# Side-chain swaps in a nanobody against a TIGR02453 family protein

The target is a TIGR02453 family protein from Eubacteriales.

Target sequence: MFEGFSGATVDFMWGIRFNNEKSWFEAHKEEYLTHFQRPMKALANEVYDRFLDKHPDLDLVCKVSRIYRDARRLFGRGPYKDHLWLSLVRPHVEPGSEPVFWFELEPEGWSCGMGFWMAPAVTMAKLRARMDRDPKPMEQLARRLNKQDQFILEGEDYKRPKAAPSPLLQPWYSKKSFALSHSAPHQELLWSHDLADTLVDSFEFLLPYYQYILSLSGDPDPRQA

Starting nanobody, numbered sequentially: EVQLVESGGGLVQAGGSLRLSCAASGFVFSRTIMGWYRQAPGKQRVVVASIFDAENALYPDSVKGRFTISRDNAKNTVYLQMNSLKPEDTAVYYCAKKIPGSGGKGHWGQGTQVTVSS

Co-folded model of the target and the binder:
Amino acid sequence: MFEGFSGATVDFMWGIRFNNEKSWFEAHKEEYLTHFQRPMKALANEVYDRFLDKHPDLDLVCKVSRIYRDARRLFGRGPYKDHLWLSLVRPHVEPGSEPVFWFELEPEGWSCGMGFWMAPAVTMAKLRARMDRDPKPMEQLARRLNKQDQFILEGEDYKRPKAAPSPLLQPWYSKKSFALSHSAPHQELLWSHDLADTLVDSFEFLLPYYQYILSLSGDPDPRQA
Amino acid sequence: EVQLVESGGGLVQAGGSLRLSCAASGFVFSRTIMGWYRQAPGKQRVVVASIFDAENALYPDSVKGRFTISRDNAKNTVYLQMNSLKPEDTAVYYCAKKIPGSGGKGHWGQGTQVTVSS
Repeated sequence: MFEGFSGATVDFMWGIRFNNEKSWFEAHKEEYLTHFQRPMKALANEVYDRFLDKHPDLDLVCKVSRIYRDARRLFGRGPYKDHLWLSLVRPHVEPGSEPVFWFELEPEGWSCGMGFWMAPAVTMAKLRARMDRDPKPMEQLARRLNKQDQFILEGEDYKRPKAAPSPLLQPWYSKKSFALSHSAPHQELLWSHDLADTLVDSFEFLLPYYQYILSLSGDPDPRQA
Repeated sequence: EVQLVESGGGLVQAGGSLRLSCAASGFVFSRTIMGWYRQAPGKQRVVVASIFDAENALYPDSVKGRFTISRDNAKNTVYLQMNSLKPEDTAVYYCAKKIPGSGGKGHWGQGTQVTVSS
């Protein structure tokens, strides 16, 4: 059962960031397991189970990142990450092809949300074509997002974005990729079970956006029509 | 468009001070982890300070006590106050923002040169 991270979690992340070598990690491995890895796994399992209990029709699996960097991709960085994340994803899809739900804990703070690292261009083209053809569903989602201040629309814009069907849709229409994200400093929430409740509620709030984006897969590619 | 524009670099004698500034735009600055990195000739780019807020600022031992990162959310600006500068602090200094959920990826400015003479 997830009972919270701790100050020792933060101490480990700072330590591995600035002492990124095997000898330091092995000397602090019990701190890593006790205060970071196992709590992250417990959080992931609880959030996954509770979210899927409410939505048994979603075809999601839960992944927790490993602390080890890929040996082929070190690029002069040390062999260890200084952060971990959990994600809810559909299995057997091309990585990056669909949005994911995430929670990430870092030395400076934490984030959670739903979206893409870098969305496929076809997905964003389909989204814009839907907004052109039938703007109301996305306008409802945009208004819903704009009525609260926990999650914000983030992502890189096109350099010369085309005009959206309405001003309400312009921020979405301009995106090359997007995520709906909440970012915060380390805070009391992280030290208790309440974080699990917050993540379940957060993923519930984000679910209509996730489902709308997945529904695009059946649309024709507007770049080929 | 994300823009990060560094300023305040220059030539300074060892023991001196400089204050770097980074003007930011194109994202929700107050909710974003910001950082300062440096790259000396022939070396890798390394973090020298990062910040979410005043209670969540981090420094490596090599600069701790000498460098202070701060931010002014009203001005969308992050600063690096560098005191007791040493010749080994000579580098190009980059402002950076982190991208949430990206596993540590970010956007970088063009950099500003800091040169510390002995």

The structures and binding effects described here, however plausible, are computed rather than measured.

## Lys98 to Tyr and Lys105 to Met

I need a binder at least as good as the starting design. Does this mutant clear that bar?

Result: No, its predicted binding falls far short. In CDR3, Lys98 forms salt bridges with target Glu106 and Glu108. Tyrosine touches both and hydrogen-bonds to Glu108 but cannot offset their charge, a likely cost. Met105 also loses the lysine's contact with target Trp117.

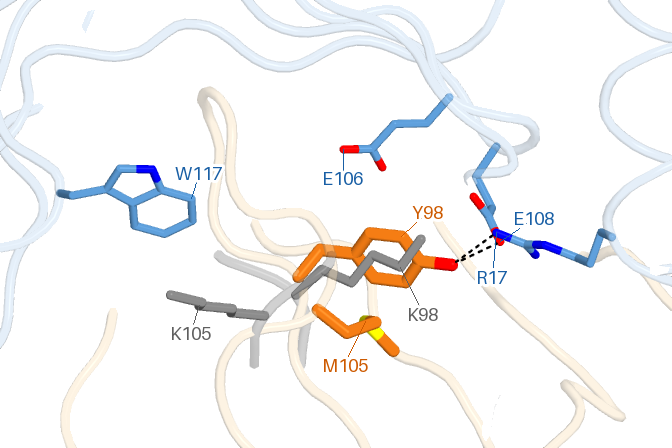
Lys98 to Tyr and Lys105 to Met near target Arg17, Glu106, Glu108 and Trp117, with old side chains gray, new ones orange and target residues blue. The close-ups each come from a single predicted structure, whose polar contacts are dashed; a bond that most other predictions lack is treated as absent in the text.

## Asp53 to Thr and Lys105 to Ser

What verdict would you give these swaps?

Result: Unfavourable; predicted binding goes down. CDR2 position 53 loses its contact with target Pro185, and the short Ser105 only grazes target Trp117. The salt bridge from nanobody Lys98 to target Glu108 also disappears, so several losses may add up.

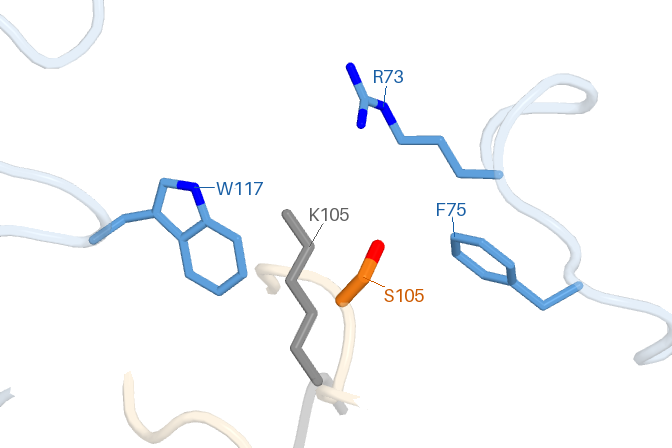
Lys105 to Ser near target Arg73, Phe75 and Trp117.

## Thr32 to His and Ser102 to Pro

Would this mutant hurt the nanobody's grip?

Result: No, it is predicted to improve it. In CDR1, His32 hydrogen-bonds to target Glu154, whereas threonine has no steady partner. In CDR3, Pro102 trades serine's contact with target Trp117 for packing against target Trp85 and Trp102. Either swap could supply the gain, and both are carried forward.

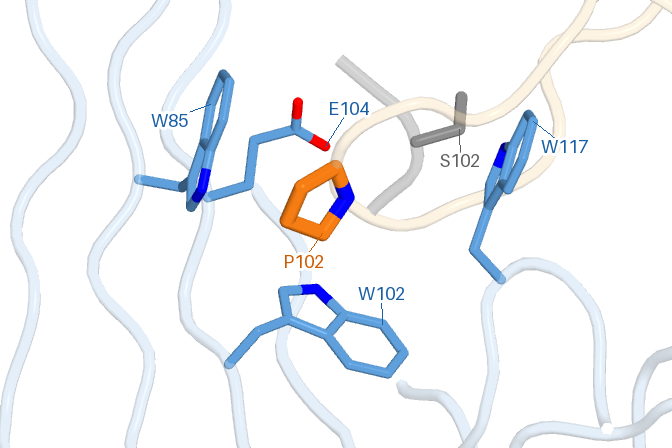
Ser102 to Pro near target Trp85, Trp102, Glu104 and Trp117.

## Asn56 to His and Lys105 to Leu

Does this mutant enhance binding over the best design so far?

Result: No, it reduces predicted binding. CDR2's Asn56 rests against target Glu108 and His186 and hydrogen-bonds to the latter. Histidine bonds to that residue's backbone but leaves Glu108 for target Pro185, perhaps a poorer fit. Leu105 reaches target Phe75, replacing a lysine that now lacks a steady contact, yet this does not rescue the pair.

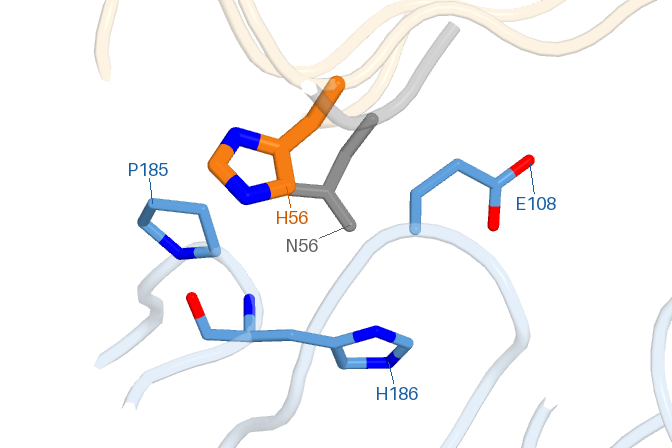
Asn56 to His near target Glu108, Pro185 and His186.

## Asn56 to His and Gly101 to Phe

Is this mutant worse at binding than the best design so far?

Result: Yes, it is predicted to be worse. In CDR3, Phe101 gives up glycine's backbone hydrogen bond to target Glu104 and nestles against target Val100, Trp102, Gly115, Phe116 and Trp117. His56 meets only target Pro185, while nanobody Phe52, Asp53 and Leu58 each lose a contact. These CDR2 losses may outweigh the new packing.

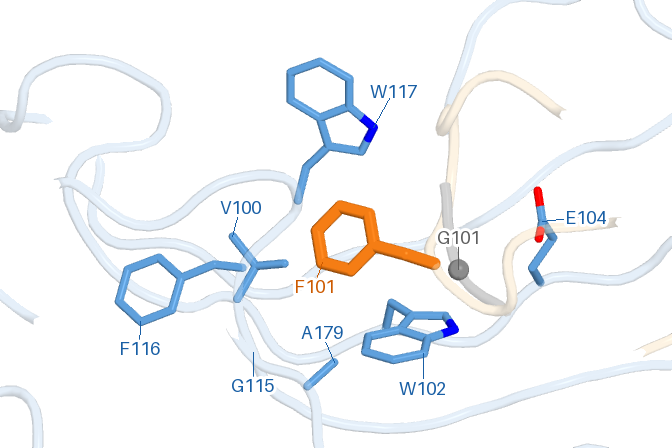
Gly101 to Phe near target Val100, Trp102, Glu104, Phe116 and Trp117.

## Glu55 to Arg and Asn56 to His

Does this mutant at least match the best design so far?

Result: No, its modelled binding falls far short. His56 again exchanges asparagine's contacts for target Pro185, and nanobody Phe52 and Asp53 lose their hold on target Glu108 and Pro185, respectively. Neither side chain at CDR2 position 55 steadily touches the target, so the contacts leave the charge reversal's role unexplained.

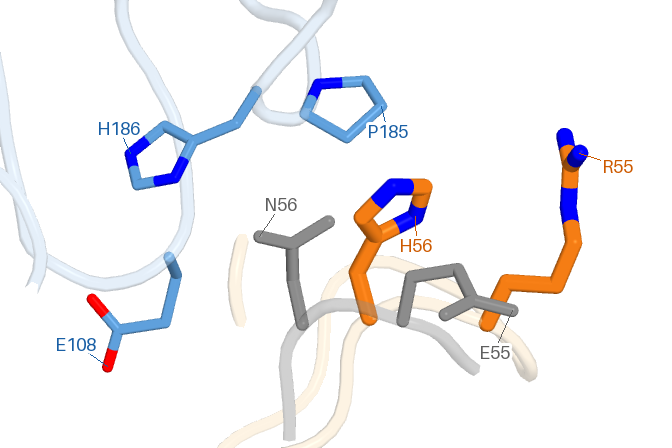
Glu55 to Arg and Asn56 to His, with target Glu108, Pro185 and His186.

## Ile33 to Tyr and Asn56 to Arg

What is your verdict on this pair?

Result: Unfavourable; predicted binding drops sharply. CDR1's Tyr33 keeps isoleucine's contact with target Glu108 and adds a hydrogen bond to target Glu106. Arg56, however, leans on target Pro185 without asparagine's hydrogen bond, and nanobody Phe52, Asp53 and Leu58 each lose a contact. The added bulk may unseat CDR2 despite gains elsewhere.

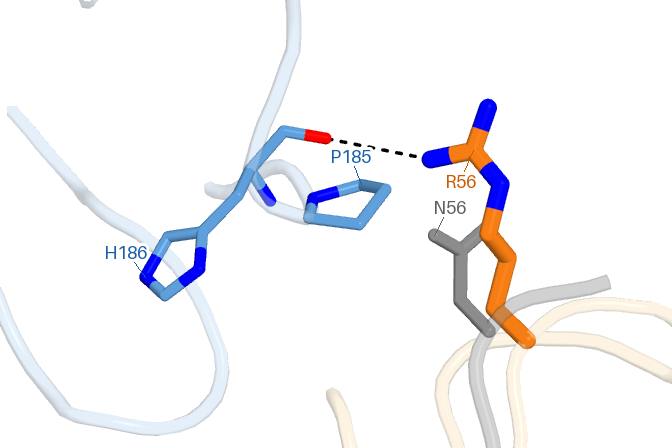
Asn56 to Arg near target Pro185 and His186, with the old binder laid onto the new pose.

## Ala57 to Lys and Tyr59 to Lys

Would these swaps loosen the nanobody's grip?

Result: Yes, they are expected to weaken it greatly. In CDR2, Ala57 and Tyr59 only brush target Trp14 and Phe18, respectively. Lys57 finds no steady partner, Lys59 skims Trp14, and nanobody Asn56 loses its hydrogen bond to target His186. Two long, charged side chains beside this aromatic patch may disturb the loop.

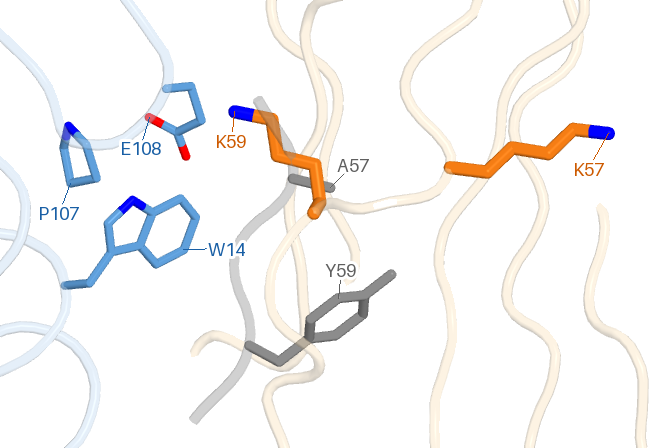
Ala57 to Lys and Tyr59 to Lys near target Trp14, Pro107 and Glu108, with the old binder laid onto the new pose.

## Phe52 to Ile and Pro100 to Val

Does this mutant strengthen binding?

Result: No, predicted binding is much reduced. CDR2's Phe52 lies across target Glu108, Ser183, Ala184 and Pro185, while CDR3's Pro100 makes only glancing contacts. The mutant cannot be placed reliably on the target, so its contacts are unknown. Losing the broad aromatic ring, proline's rigidity or both could be responsible.

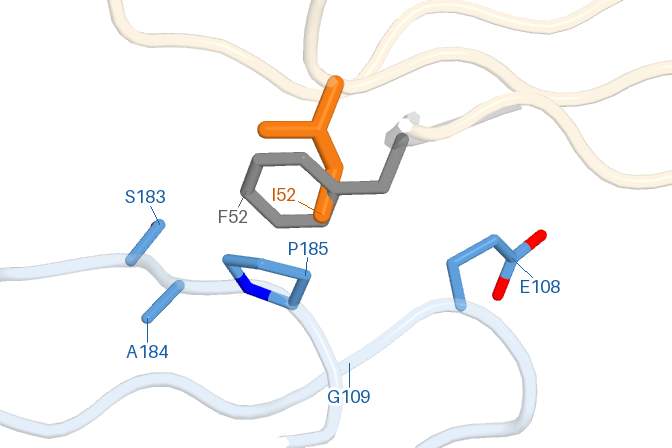
Phe52 to Ile, with target Glu108, Ser183, Ala184 and Pro185.

## Asp53 to Leu and Leu58 to Asp

Does this mutant bind worse than the best design so far?

Result: Yes, it is predicted to be far worse. Asp53 touches target Pro185, and CDR2's Leu58 sits among target Trp14, Phe18, Pro107 and Glu108. No dependable binding arrangement emerges for the mutant, but aspartate plausibly suits a largely nonpolar site beside a glutamate poorly.

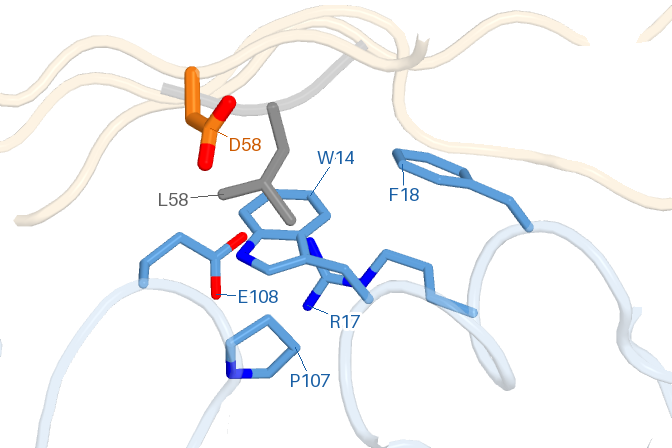
Leu58 to Asp, with target Trp14, Phe18, Pro107 and Glu108.

## Ala57 to Val and Lys105 to Trp

I need a binder at least as good as the best design so far. Does this mutant qualify?

Result: Yes, its predicted binding is about the same. Val57, like alanine, just brushes target Trp14, and Trp105 only grazes target Glu108. Neither larger side chain seems to add useful packing, and neither is kept.

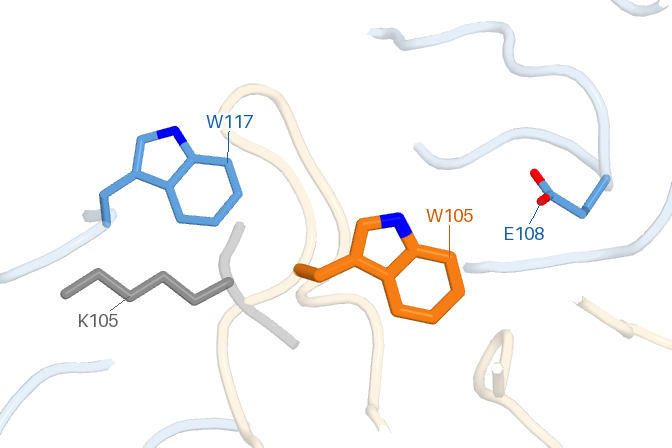
Lys105 to Trp near target Glu108 and Trp117.

## Leu58 to Arg and Gly101 to Ala

How would you judge these swaps?

Result: Neutral; predicted binding is roughly flat. Arg58 preserves packing against target Trp14 and Phe18 and adds a salt bridge to target Asp11, but loses target Pro107 and Glu108. Ala101 lacks glycine's hydrogen bond to target Glu104, and nanobody Asn56 loses its bond to target His186. Gains and losses may cancel, and the swaps are not retained.

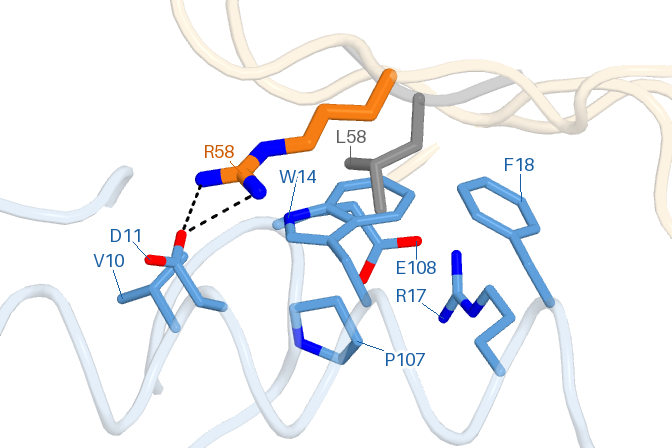
Leu58 to Arg near target Asp11, Trp14, Phe18, Pro107 and Glu108.

## Pro102 to Ser and Gly106 to Leu

Would this mutant hurt the nanobody's hold on the target?

Result: No, it is expected to improve it. The restored Ser102 leaves target Trp85 and Trp102 for Trp117, and nanobody Lys98 switches a salt bridge from target Glu104 to Glu108. CDR3's Leu106, like glycine, has no steady target contact. The contacts do not clearly explain the gain, though leucine might influence loop shape. Both swaps are carried forward alongside His32.

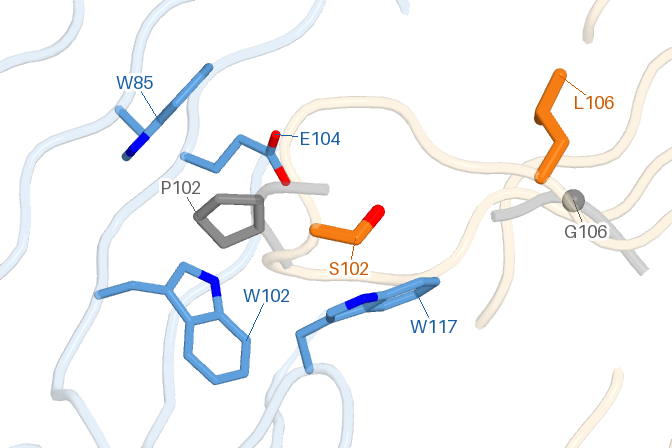
Pro102 to Ser and Gly106 to Leu, with target Trp85, Trp102, Glu104 and Trp117.

## Arg31 to Tyr and Tyr59 to Phe

Does this mutant enhance binding?

Result: No, it lowers predicted binding. CDR1's Arg31 hydrogen-bonds to the backbones of target Asp149 and Gln150. Tyrosine keeps the packing against target Ile152 but only the first of those bonds. Phe59 skims target Phe18 just as tyrosine does, so the missing bond is the likelier cause.

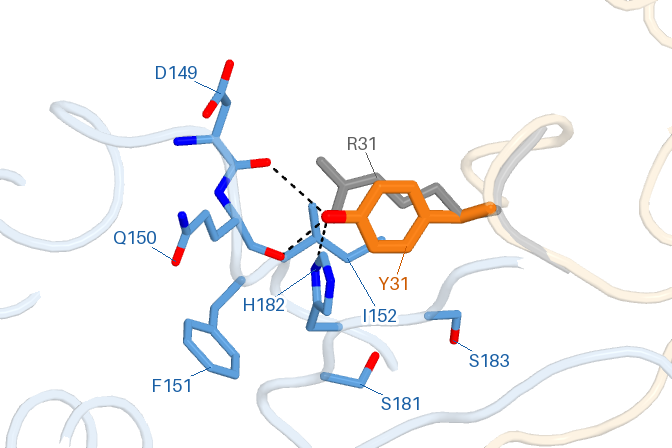
Arg31 to Tyr near target Asp149, Gln150 and Ile152.

## Gly101 to Phe and Ser102 to Pro

Is this mutant worse at binding than the best design so far?

Result: No, it is predicted to be better. Phe101 packs against target Val100, Trp102, Phe116 and Trp117, while Pro102 moves from target Trp117 to Trp85, Trp102 and Glu104. Covering this aromatic surface appears to outweigh the lost backbone hydrogen bonds from nanobody Gly101 to target Glu104 and nanobody Gly103 to target His83. Both swaps are kept.

The earlier Phe101 mutant also contains Pro102, but has His56 and lacks Leu106, suggesting that its setback comes from those differences.

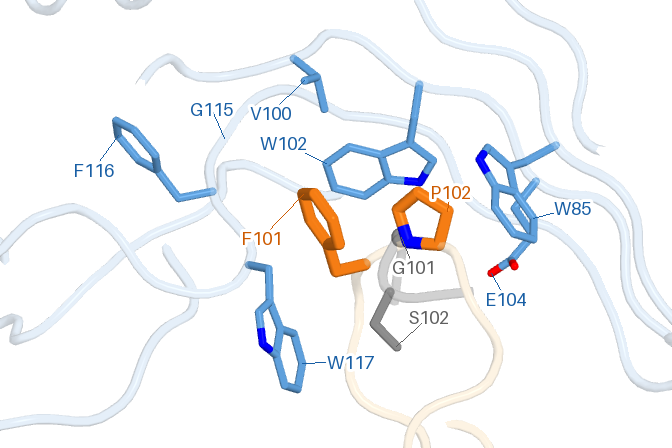
Gly101 to Phe and Ser102 to Pro near target Trp85, Val100, Trp102, Glu104, Phe116 and Trp117.

## What this target wants from a binder

The best design overall combines Thr32 to His, Gly101 to Phe, Ser102 to Pro and Gly106 to Leu. Its interface is confidently modelled, and its predicted binding is far better than the starting nanobody's.

Final sequence: EVQLVESGGGLVQAGGSLRLSCAASGFVFSRHIMGWYRQAPGKQRVVVASIFDAENALYPDSVKGRFTISRDNAKNTVYLQMNSLKPEDTAVYYCAKKIPFPGGKLHWGQGTQVTVSS

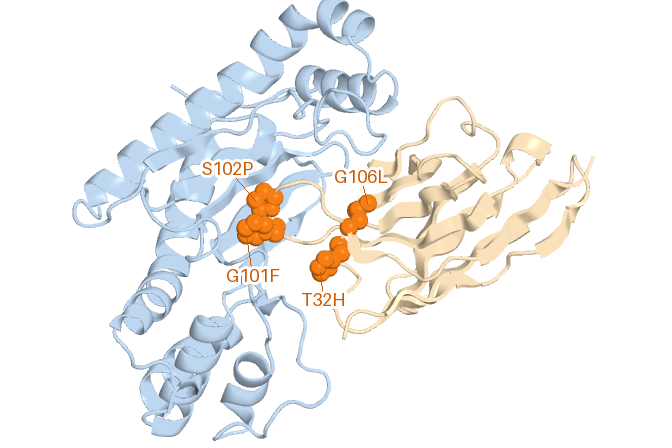
The final complex, with the target pale blue, the binder pale orange and side chains that differ from the start as orange spheres.

In CDR3, the predictions favour a positive Lys98 facing target Glu104 and Glu106, with nonpolar Ile99, Phe101 and Pro102 covering the target's tryptophans. In CDR1, they favour hydrogen bonding from Arg31 to the target backbone and from His32 to target Glu154.

In CDR2, they favour a small polar Ser50 bonding to target Arg17 and Glu108, an aromatic Phe52 against target Ser183 to Pro185, and a compact Asn56 bonding to target His186. Nanobody position 58 appears to need enough hydrocarbon to cover target Trp14 and Phe18, which leucine or arginine provides.

Because the swaps come in pairs, individual blame remains uncertain. Still, the predictions argue against removing the nanobody's charge at 98 or ring at 52, enlarging 56, placing aspartate at 58, or putting lysines at 57 and 59.